Side-chain swaps in a nanobody against a PadR family regulator

The target is a PadR family transcriptional regulator from Thalassobaculum.

Target sequence: MSIQEILHEEWRIAILTSLKALPGSVGYEGLLQKLVASYHHYYLTRDEMQSELRWLRDAGLVRLHDNVTPSRITYTATLSDKGLAVAEGRLRAAGVRLPGE

Starting nanobody, numbered sequentially and not by an antibody scheme: QVQLVESGGGLVQAGGSLRLSCAASGFTVSSAWNWWYRQAPGKEREWVAAIEPGSGDTWYADSVKGRFTISRDNAKNTVYLQMNSLKPEDTAVYYCNVLIPPGKHVLESYWGQGTQVTVSA

Folding the sequences together gives this model.
């Protein structure tokens, strides 16, 4: 497994567990970026965070709401039932690390 | 054990001010994200303000920008919400919240009991 694959797996579980800790399991991308940086020291760029959020949506682990402004699109993510199971370590998803590992 | 205890709520006229306090134990306020949320009757709990660990950078919901200020006093291990220019729309139960990382990847959320703020017209 490549270093890039390892990093993506670490980022994804950190994003899912951060969402789980937020009220309603809902999080704005900028907040998720800061939580993952401040608590886990994973420093994603805005583009990297958006790419991971789209990946998590395509895997059925989150739903995304597009926040459209004149200058850009940002995401608000909501944890799905499957995403919650993965964040809790009750379900293994390919491309996502188990929590705590 | 992590505990958060809010105080400072009450009845105030529109245009008035209140200062809420969140006394924390079981962790150091400067080491964690600390939040204020509020919940009005019949509405979903909504985020109001946040203060970052370390740097102390602050963030606010658009509805309270310029009127509310979150701060912390590390010596007292207490987080504050200064609420100025209060409006009837600010009427809610206010909760403080902290996220604590007990292990790798994992965050846990802790809440206080809440304090009622009522703003009369």
């Amino acid at each position: 497994m490549s270093i890039q694959e390892i990093l993506h797996e670490e980022w994804r579980i950190a994003i899912l567990t951060s969402l789980k800790a937020l009220p309603g399991s809902v999080g704005y991308e900028g907040l998720l970026q800061k939580l993952v940086a401040s608590y886990h020291h994973y420093y994603l760029t805005r583009d990297e965070m958006q790419s991971e959020l789209r990946w998590l949506r395509d895997a059925g682990l989150v739903r995304l709401h597009d926040n459209v402004t004149p200058s850009r699109i940002t995401y608000t993510a909501t944890l799905s039932d499957k995403g919650l199971a993965v964040a809790e370590g009750r379900l293994r998803a390919a491309g996502v690390r188990l929590p705590g590992e | 054990q992590v505990q958060l205890v809010e105080s400072g709520g009450g009845l105030v006229q529109a245009g008035g001010s209140l200062r809420l306090s969140c006394a924390a134990s079981g962790f150091t306020v400067s080491s964690a994200w600390n939040w204020w949320y509020r919940q009005a009757p019949g509405k979903e709990r909504e985020w109001v303000a946040a203060i970052e660990p370390g740097s102390g950078d602050t963030w606010y919901a658009d509805s309270v920008k310029g009127r509310f200020t979150i701060s912390r006093d590390n010596a007292k291990n207490t987080v504050y919400l200064q609420m100025n220019s209060l409006k009837p729309e600010d009427t809610a139960v206010y909760y403080c919240n902290v996220l604590i990382p007990p292990g790798k990847h994992v965050l846990e959320s802790y809440w206080g009991q809440g304090t009622q703020v009522t703003v009369s017209a």

Every structure and binding outcome here comes from computational prediction, not from measurement.

The first mutant pairs V106S with S109R in the binder's CDR3, and the thing to know is that it is predicted to weaken the interaction. Val106 only grazes the target's Thr17, His40 and Pro99, and serine there makes no lasting contact. Arg109 turns a light touch on target Ala21 into a hydrogen bond to its backbone. Elsewhere some packing is gained, but the binder's Trp35, Leu99 and Trp111 come off the target's Leu31, Leu35 and Pro23, respectively. The new hydrogen bond may be poor compensation for that hydrophobic contact, though neither swap can be blamed individually.

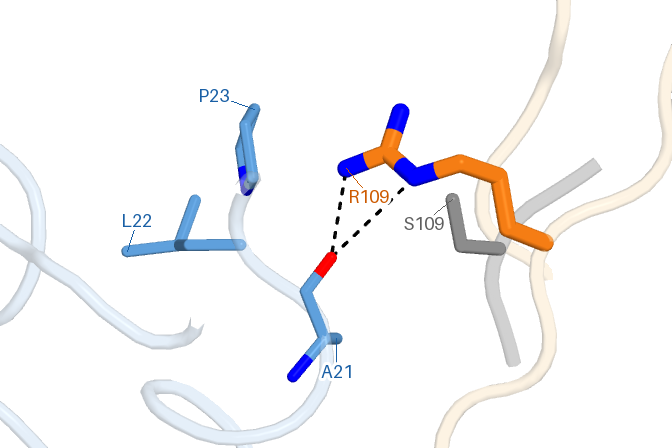
S109R beside target Ala21, Leu22 and Pro23, with the old side chain in gray, the new one in orange and target residues in blue. These views use one predicted model apiece and draw its polar contacts as dashes; the text counts only contacts that most of the models share.

Versus the running best, still the starting design, the L99I mutant is probably the weaker binder. Leu99 in CDR3 rests against the target's Ala21, Leu35 and Tyr39. Isoleucine keeps Ala21 and Tyr39, including the backbone hydrogen bond to the latter, but loses Leu35. Branching closer to the backbone may shorten its reach, and added packing further along the loop apparently does not make up the difference.

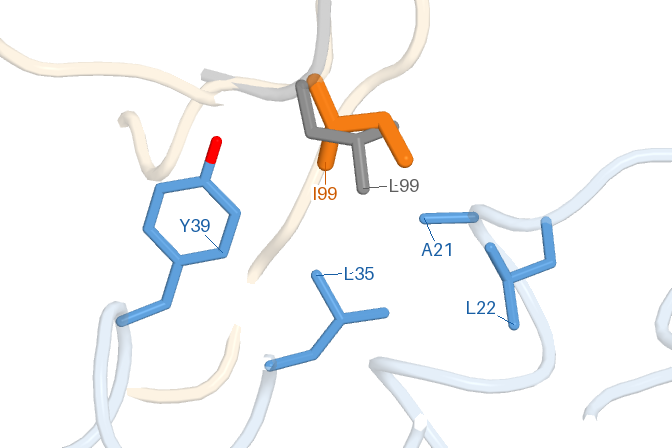
L99I among target Ala21, Leu22, Leu35 and Tyr39.

Predicted binding with E52K, V106G and S109I worsens sharply. This mutant cannot be placed reliably on the target, so only the old contacts offer clues. Glu52 in CDR2 forms a salt bridge with target Lys34, and a lysine would put like charges together. Glycine at binder position 106 could also loosen CDR3, but the effects are entangled here.

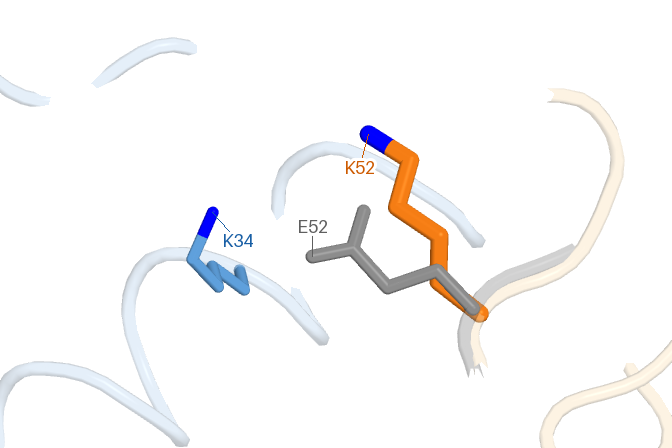
E52K near target Lys34, with the mutant laid onto the earlier design's pose.

The thing to know about V106I with L107Y is that the pair weakens the modelled interaction. In CDR3, Ile106 only brushes target Gly100. Leu107 lies against the target's Ser18 and Tyr39, whereas tyrosine also reaches Thr17, Ala21, Leu35 and His40 and hydrogen-bonds to Ser18 and His40. Elsewhere, despite some new packing, the binder loses its salt bridge to target Lys34, and its Leu99 and His105 let go of target Leu35 and Arg97. The larger ring may be shifting the whole fit, so a well-connected residue need not mean a better interface.

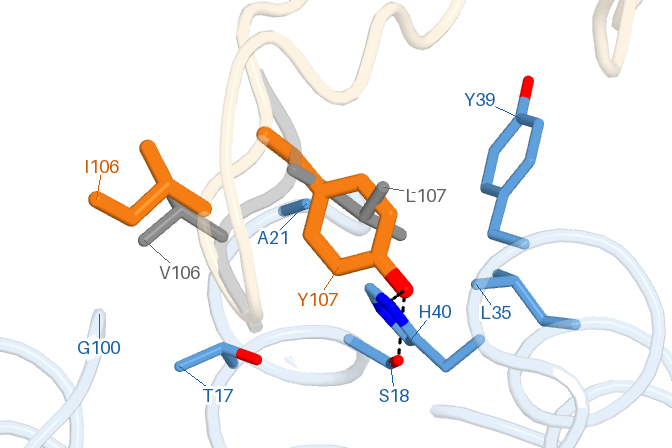
L107Y and V106I with target Thr17, Ser18, Ala21, Leu35, Tyr39, His40 and Gly100.

Versus the running best, E52K alone is probably a far weaker binder. The glutamate that pairs with target Lys34 is gone, and no dependable bound arrangement emerges. Replacing attraction with repulsion is the likely cause, and this swap would be enough to account for the earlier triple mutant that contains it.

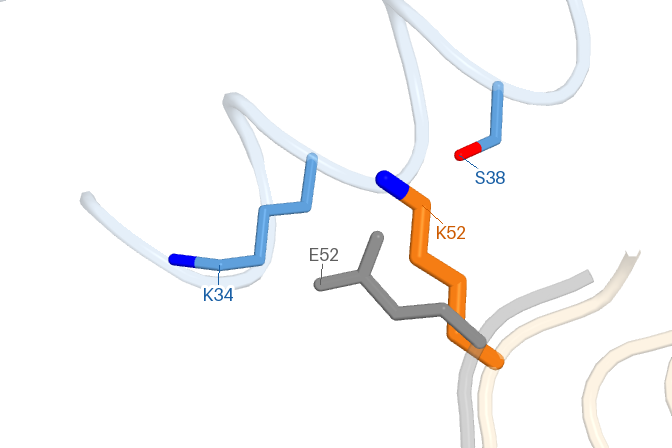
E52K with target Lys34 and Ser38.

Computed binding with W59Y holds about level. Trp59 in CDR2 leans on target Lys34, and tyrosine does the same while adding a hydrogen bond to it. However, the binder's Glu52 loses its salt bridge to that lysine, and packing on target Leu31 and Arg97 is reduced. It looks like an even trade, and the starting design stays the running best.

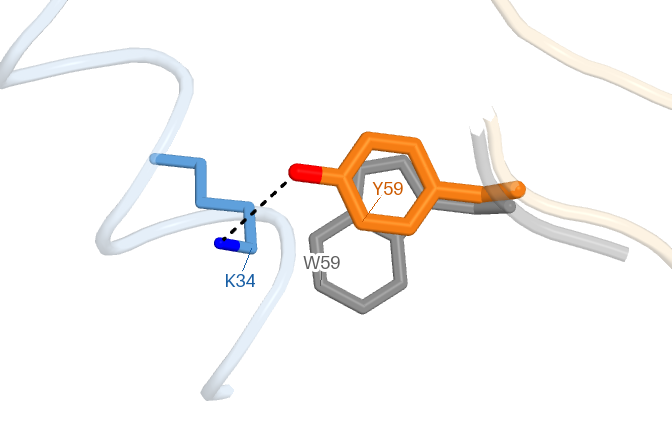
W59Y next to target Lys34.

The thing to know about W59I, V106Y and S109D together is that they are predicted to weaken the interaction greatly. There is no trustworthy complex to inspect. The swaps remove the ring beside target Lys34 and put bulk and negative charge at CDR3 positions that only skim the target. Any of these could be responsible.

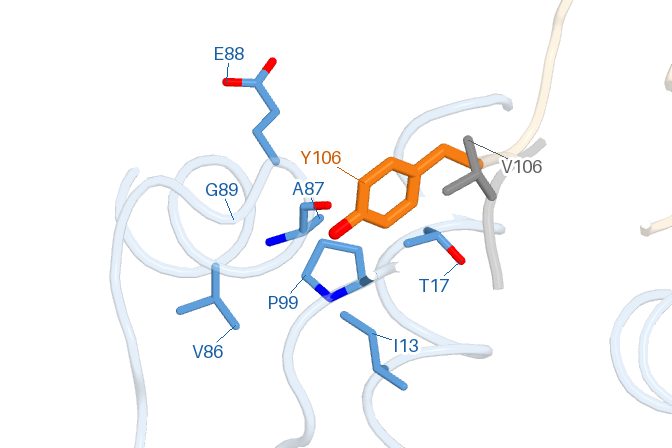
V106Y laid onto the earlier design's pose, near target residues including Ile13, Thr17 and Pro99.

Versus the running best, the mutant with W59D, L107I and S109D is probably much the weaker binder, and it too finds no convincing placement. It gives up the binder's Trp59 ring, reshapes the side chain that meets target Ser18 and Tyr39, and puts an acid near target Ala21. Burying a carboxylate without a partner is generally costly, but this mutant cannot show whether that is the trouble.

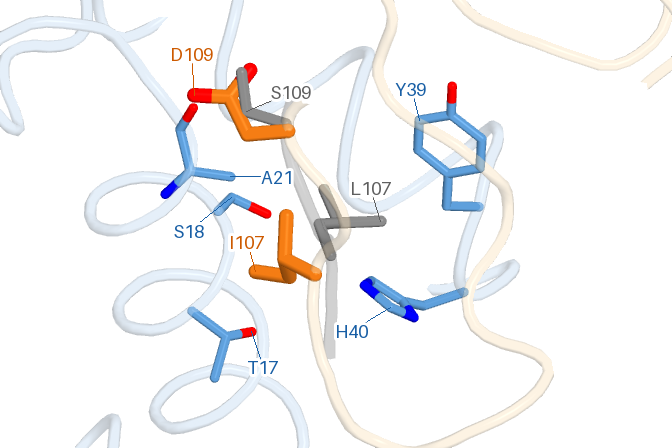
L107I and S109D laid onto the earlier design's pose, with target Thr17, Ser18, Ala21, Tyr39 and His40.

Predicted binding with A32Y and L99I improves. Ala32 in CDR1 hardly reaches target Tyr39, while tyrosine packs against it. Binder Ile99 again gives up target Leu35, but now the binder's Trp35 picks that residue up, and His105 and Leu107 add contact with target Pro99 and His40. Since L99I alone is unfavorable, the gain points to A32Y, plausibly through extra aromatic packing around target Tyr39. Both swaps go into the running best.

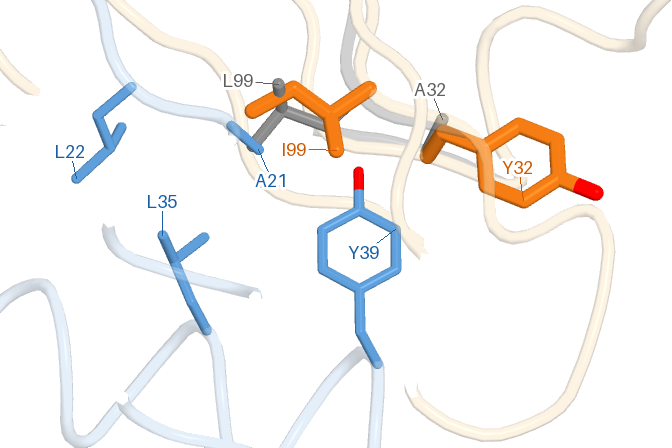
A32Y and L99I with target Ala21, Leu22, Leu35 and Tyr39.

The thing to know about Y32G with W33S is that it greatly weakens the computed interaction, leaving no credible bound structure. Besides removing the new tyrosine, it strips CDR1 of Trp33, which spans the target's Lys34, Leu35 and Tyr39 and hydrogen-bonds to Ser38. Glycine and serine are presumably too small to cover that helix face, though their shares of the loss are unknown.

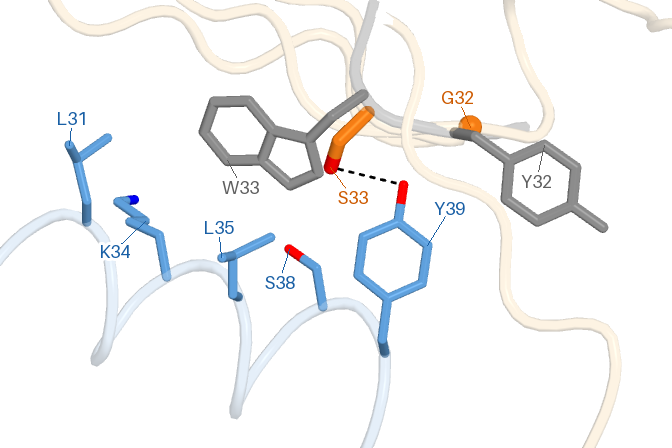
Y32G and W33S with target Leu31, Lys34, Leu35, Ser38 and Tyr39.

Versus the running best, the V106I mutant is probably the stronger binder. Valine and isoleucine at this CDR3 position both just graze target Pro99, so the contacts do not explain the gain. V106I is carried forward. Its earlier pairing with L107Y, on a different background, shows how a useful swap can go unnoticed in a combination.

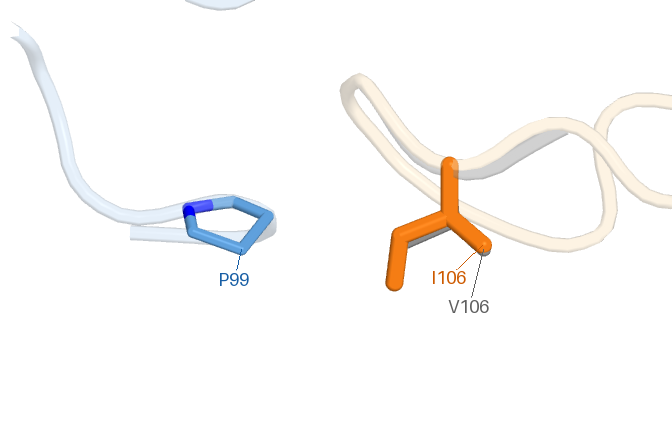
V106I beside target Pro99.

Modelled binding with H105Y worsens by a wide margin. His105 in CDR3 hydrogen-bonds to target Glu10 and the backbone of Gly100 while packing against Ile13, Pro99 and Glu101, linking a target helix to the C-terminal tail. Tyrosine loses those hydrogen bonds and the tail contacts, engaging target Ala14, His40 and Tyr42 instead. The binder's neighboring Lys104 also loses its salt bridge to target Glu10. Histidine's compact ring, able to donate and accept hydrogen bonds, seems to suit this spot in a way the longer phenol does not.

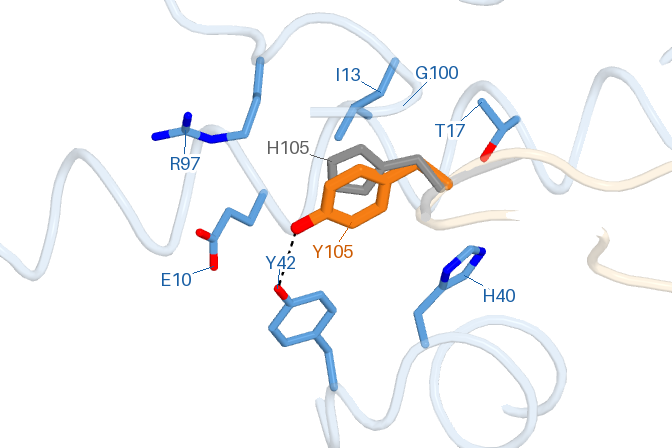
H105Y among target Glu10, Ile13, Thr17, His40, Tyr42, Arg97 and Gly100.

The thing to know about K104R is that it leaves the predicted interaction about where it is. Like lysine, arginine at this CDR3 position forms a salt bridge with target Glu10 and a backbone-to-backbone hydrogen bond with Gly100. Packing on target Glu101 gives way to a hydrogen bond to its backbone. Either long, positive side chain appears to serve, and the running best is unchanged.

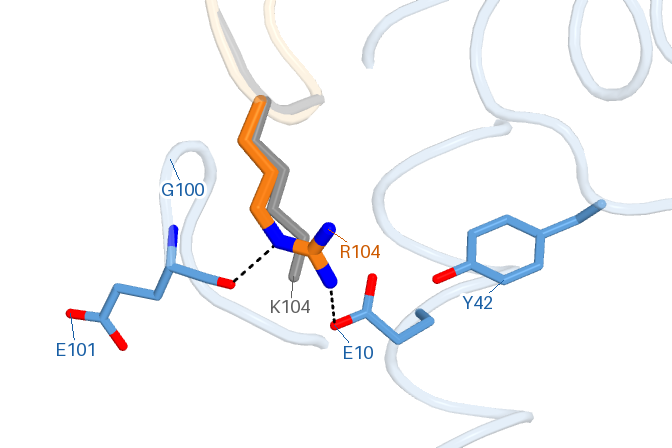
K104R with target Glu10, Tyr42, Gly100 and Glu101.

Versus the running best, the mutant with P101L and L107I in CDR3 is probably a far weaker binder. Leu101 sits against target Tyr39 as the proline does. Ile107 keeps target Ser18 and Ala21 and gains Thr17, but drops the leucine's contacts with Tyr39 and His40. That may undo a bridge between two target helices, while losing proline could make the loop floppier. This mutant alone cannot separate the two.

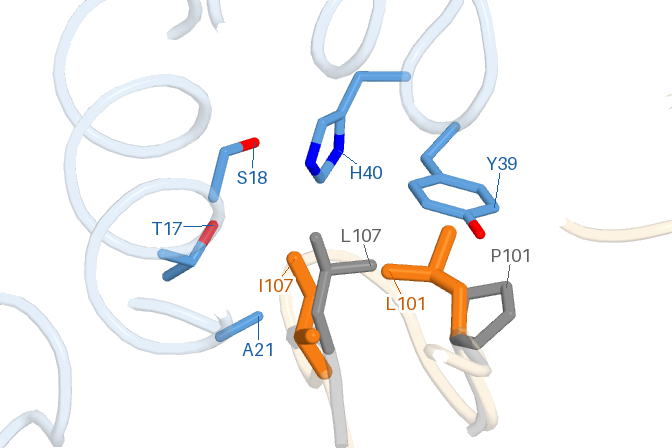
P101L and L107I with target Thr17, Ser18, Ala21, Tyr39 and His40.

Binding with N34M, P101K and K104R is predicted to improve. Binder position 34 in CDR1 has no persistent target contact as either asparagine or methionine. Lys101 keeps the proline's packing on target Tyr39 and adds a hydrogen bond to its backbone, and Arg104 maintains the salt bridge to target Glu10. Because K104R alone is neutral, the lysine's hydrogen bond is a tempting explanation, but an indirect effect of methionine on the nanobody's structure cannot be excluded. All three swaps are carried forward.

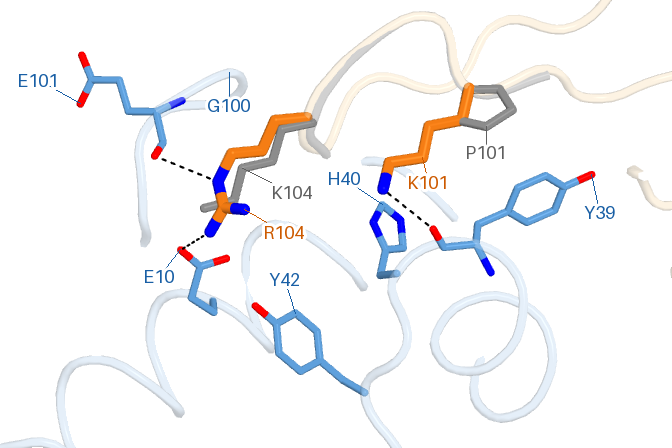
P101K and K104R with target Glu10, Tyr39, His40, Tyr42, Gly100 and Glu101.

The thing to know about W35Y, I106S and S109T is that together they severely weaken the modelled interaction, and the binder's placement becomes uncertain. In the running best, Trp35 in CDR1 covers target Leu31 and Leu35, Ile106 now packs against target Pro99, and Ser109 lightly touches target Ala21. A smaller ring at 35 and a small polar residue at 106 would both shed hydrophobic surface, a plausible cause that cannot be pinned on one swap.

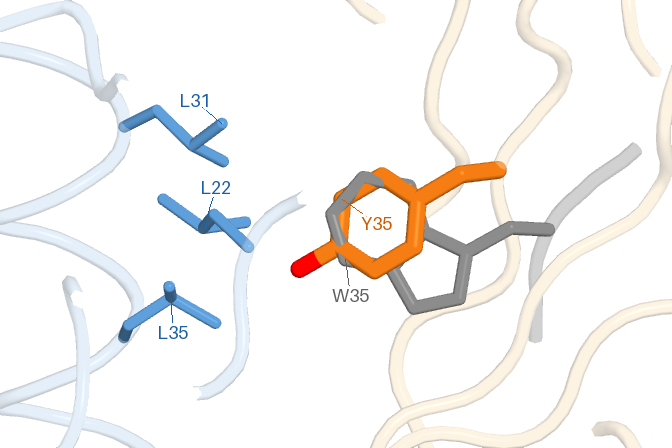
W35Y with target Leu22, Leu31 and Leu35.

Versus the running best, the mutant with W33D and H105S is probably far weaker, and it yields no reliable complex. Aspartate replaces the broad CDR1 ring over target Lys34, Leu35 and Tyr39 with a short charged group. Serine in CDR3 is likely too short to link target Glu10 and Gly100 as histidine does. Separate parts of the interface are disturbed at once, and either might suffice.

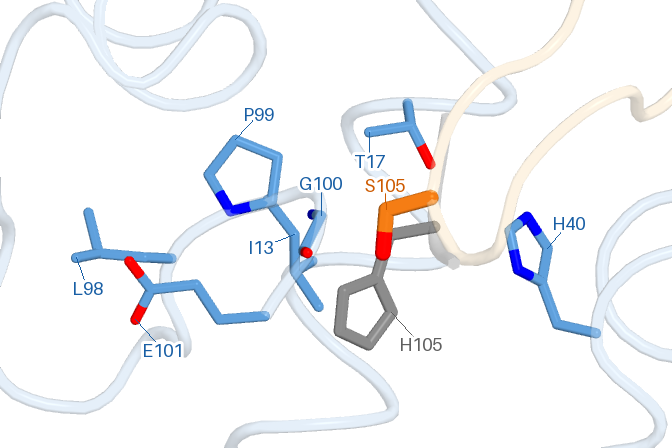
H105S with target Ile13, Thr17, His40 and Leu98 through Glu101.

Predicted binding with L107I alone worsens greatly. Leu107 in CDR3 fits against target Ser18, Ala21, Tyr39 and His40, and isoleucine trades His40 for Thr17 while keeping the rest. That modest change only partly explains so large a drop, and branching next to the backbone may also strain the loop. The result suggests that L107I contributes to the losses in both earlier mutants containing it.

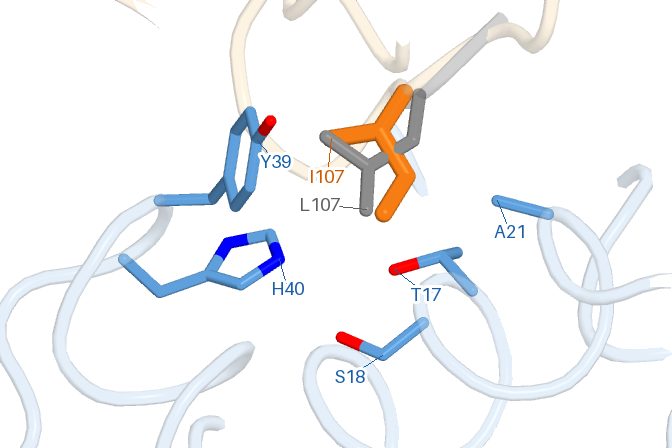
L107I among target Thr17, Ser18, Ala21, Tyr39 and His40.

The best design overall carries A32Y, N34M, L99I, P101K, K104R and V106I. It is predicted to bind far better than the starting nanobody, and its interface is modelled with confidence.

Final sequence: QVQLVESGGGLVQAGGSLRLSCAASGFTVSSYWMWWYRQAPGKEREWVAAIEPGSGDTWYADSVKGRFTISRDNAKNTVYLQMNSLKPEDTAVYYCNVIIKPGRHILESYWGQGTQVTVSA

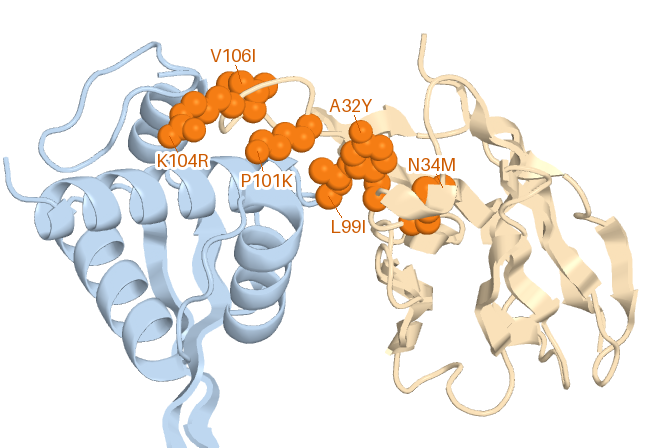
The whole final complex, with the target in pale blue, the binder in pale orange and the side chains that differ from the start as orange spheres.

For this target, the predictions favor aromatic and hydrophobic cover over its Leu31, Leu35 and especially Tyr39. The binder supplies that with Tyr32, Trp33 and Trp35, backed by an aliphatic residue at 99, where isoleucine is carried along but is no gain by itself. Binder Lys101 adds a hydrogen bond to the backbone of target Tyr39, although its benefit is not separated from that of the swaps accompanying it. Target Lys34 is well served by binder Glu52 plus an aromatic ring at 59, either tryptophan or tyrosine. The framework's Tyr37 and Trp111 rest on target Pro23, but no mutant tests them.

Further along the binder's CDR3, the predictions favor lysine or arginine at 104 for target Glu10, histidine at 105 to link that glutamate with the target's tail, isoleucine over valine at 106 beside target Pro99, and leucine at 107 between the target's helices. They argue against a positive charge at binder position 52, tyrosine at 105 and isoleucine at 107. On the less direct evidence of combined swaps, they also discourage tyrosine at 107, serine at 106, smaller residues in place of the CDR1 aromatics, and removing the ring at 59.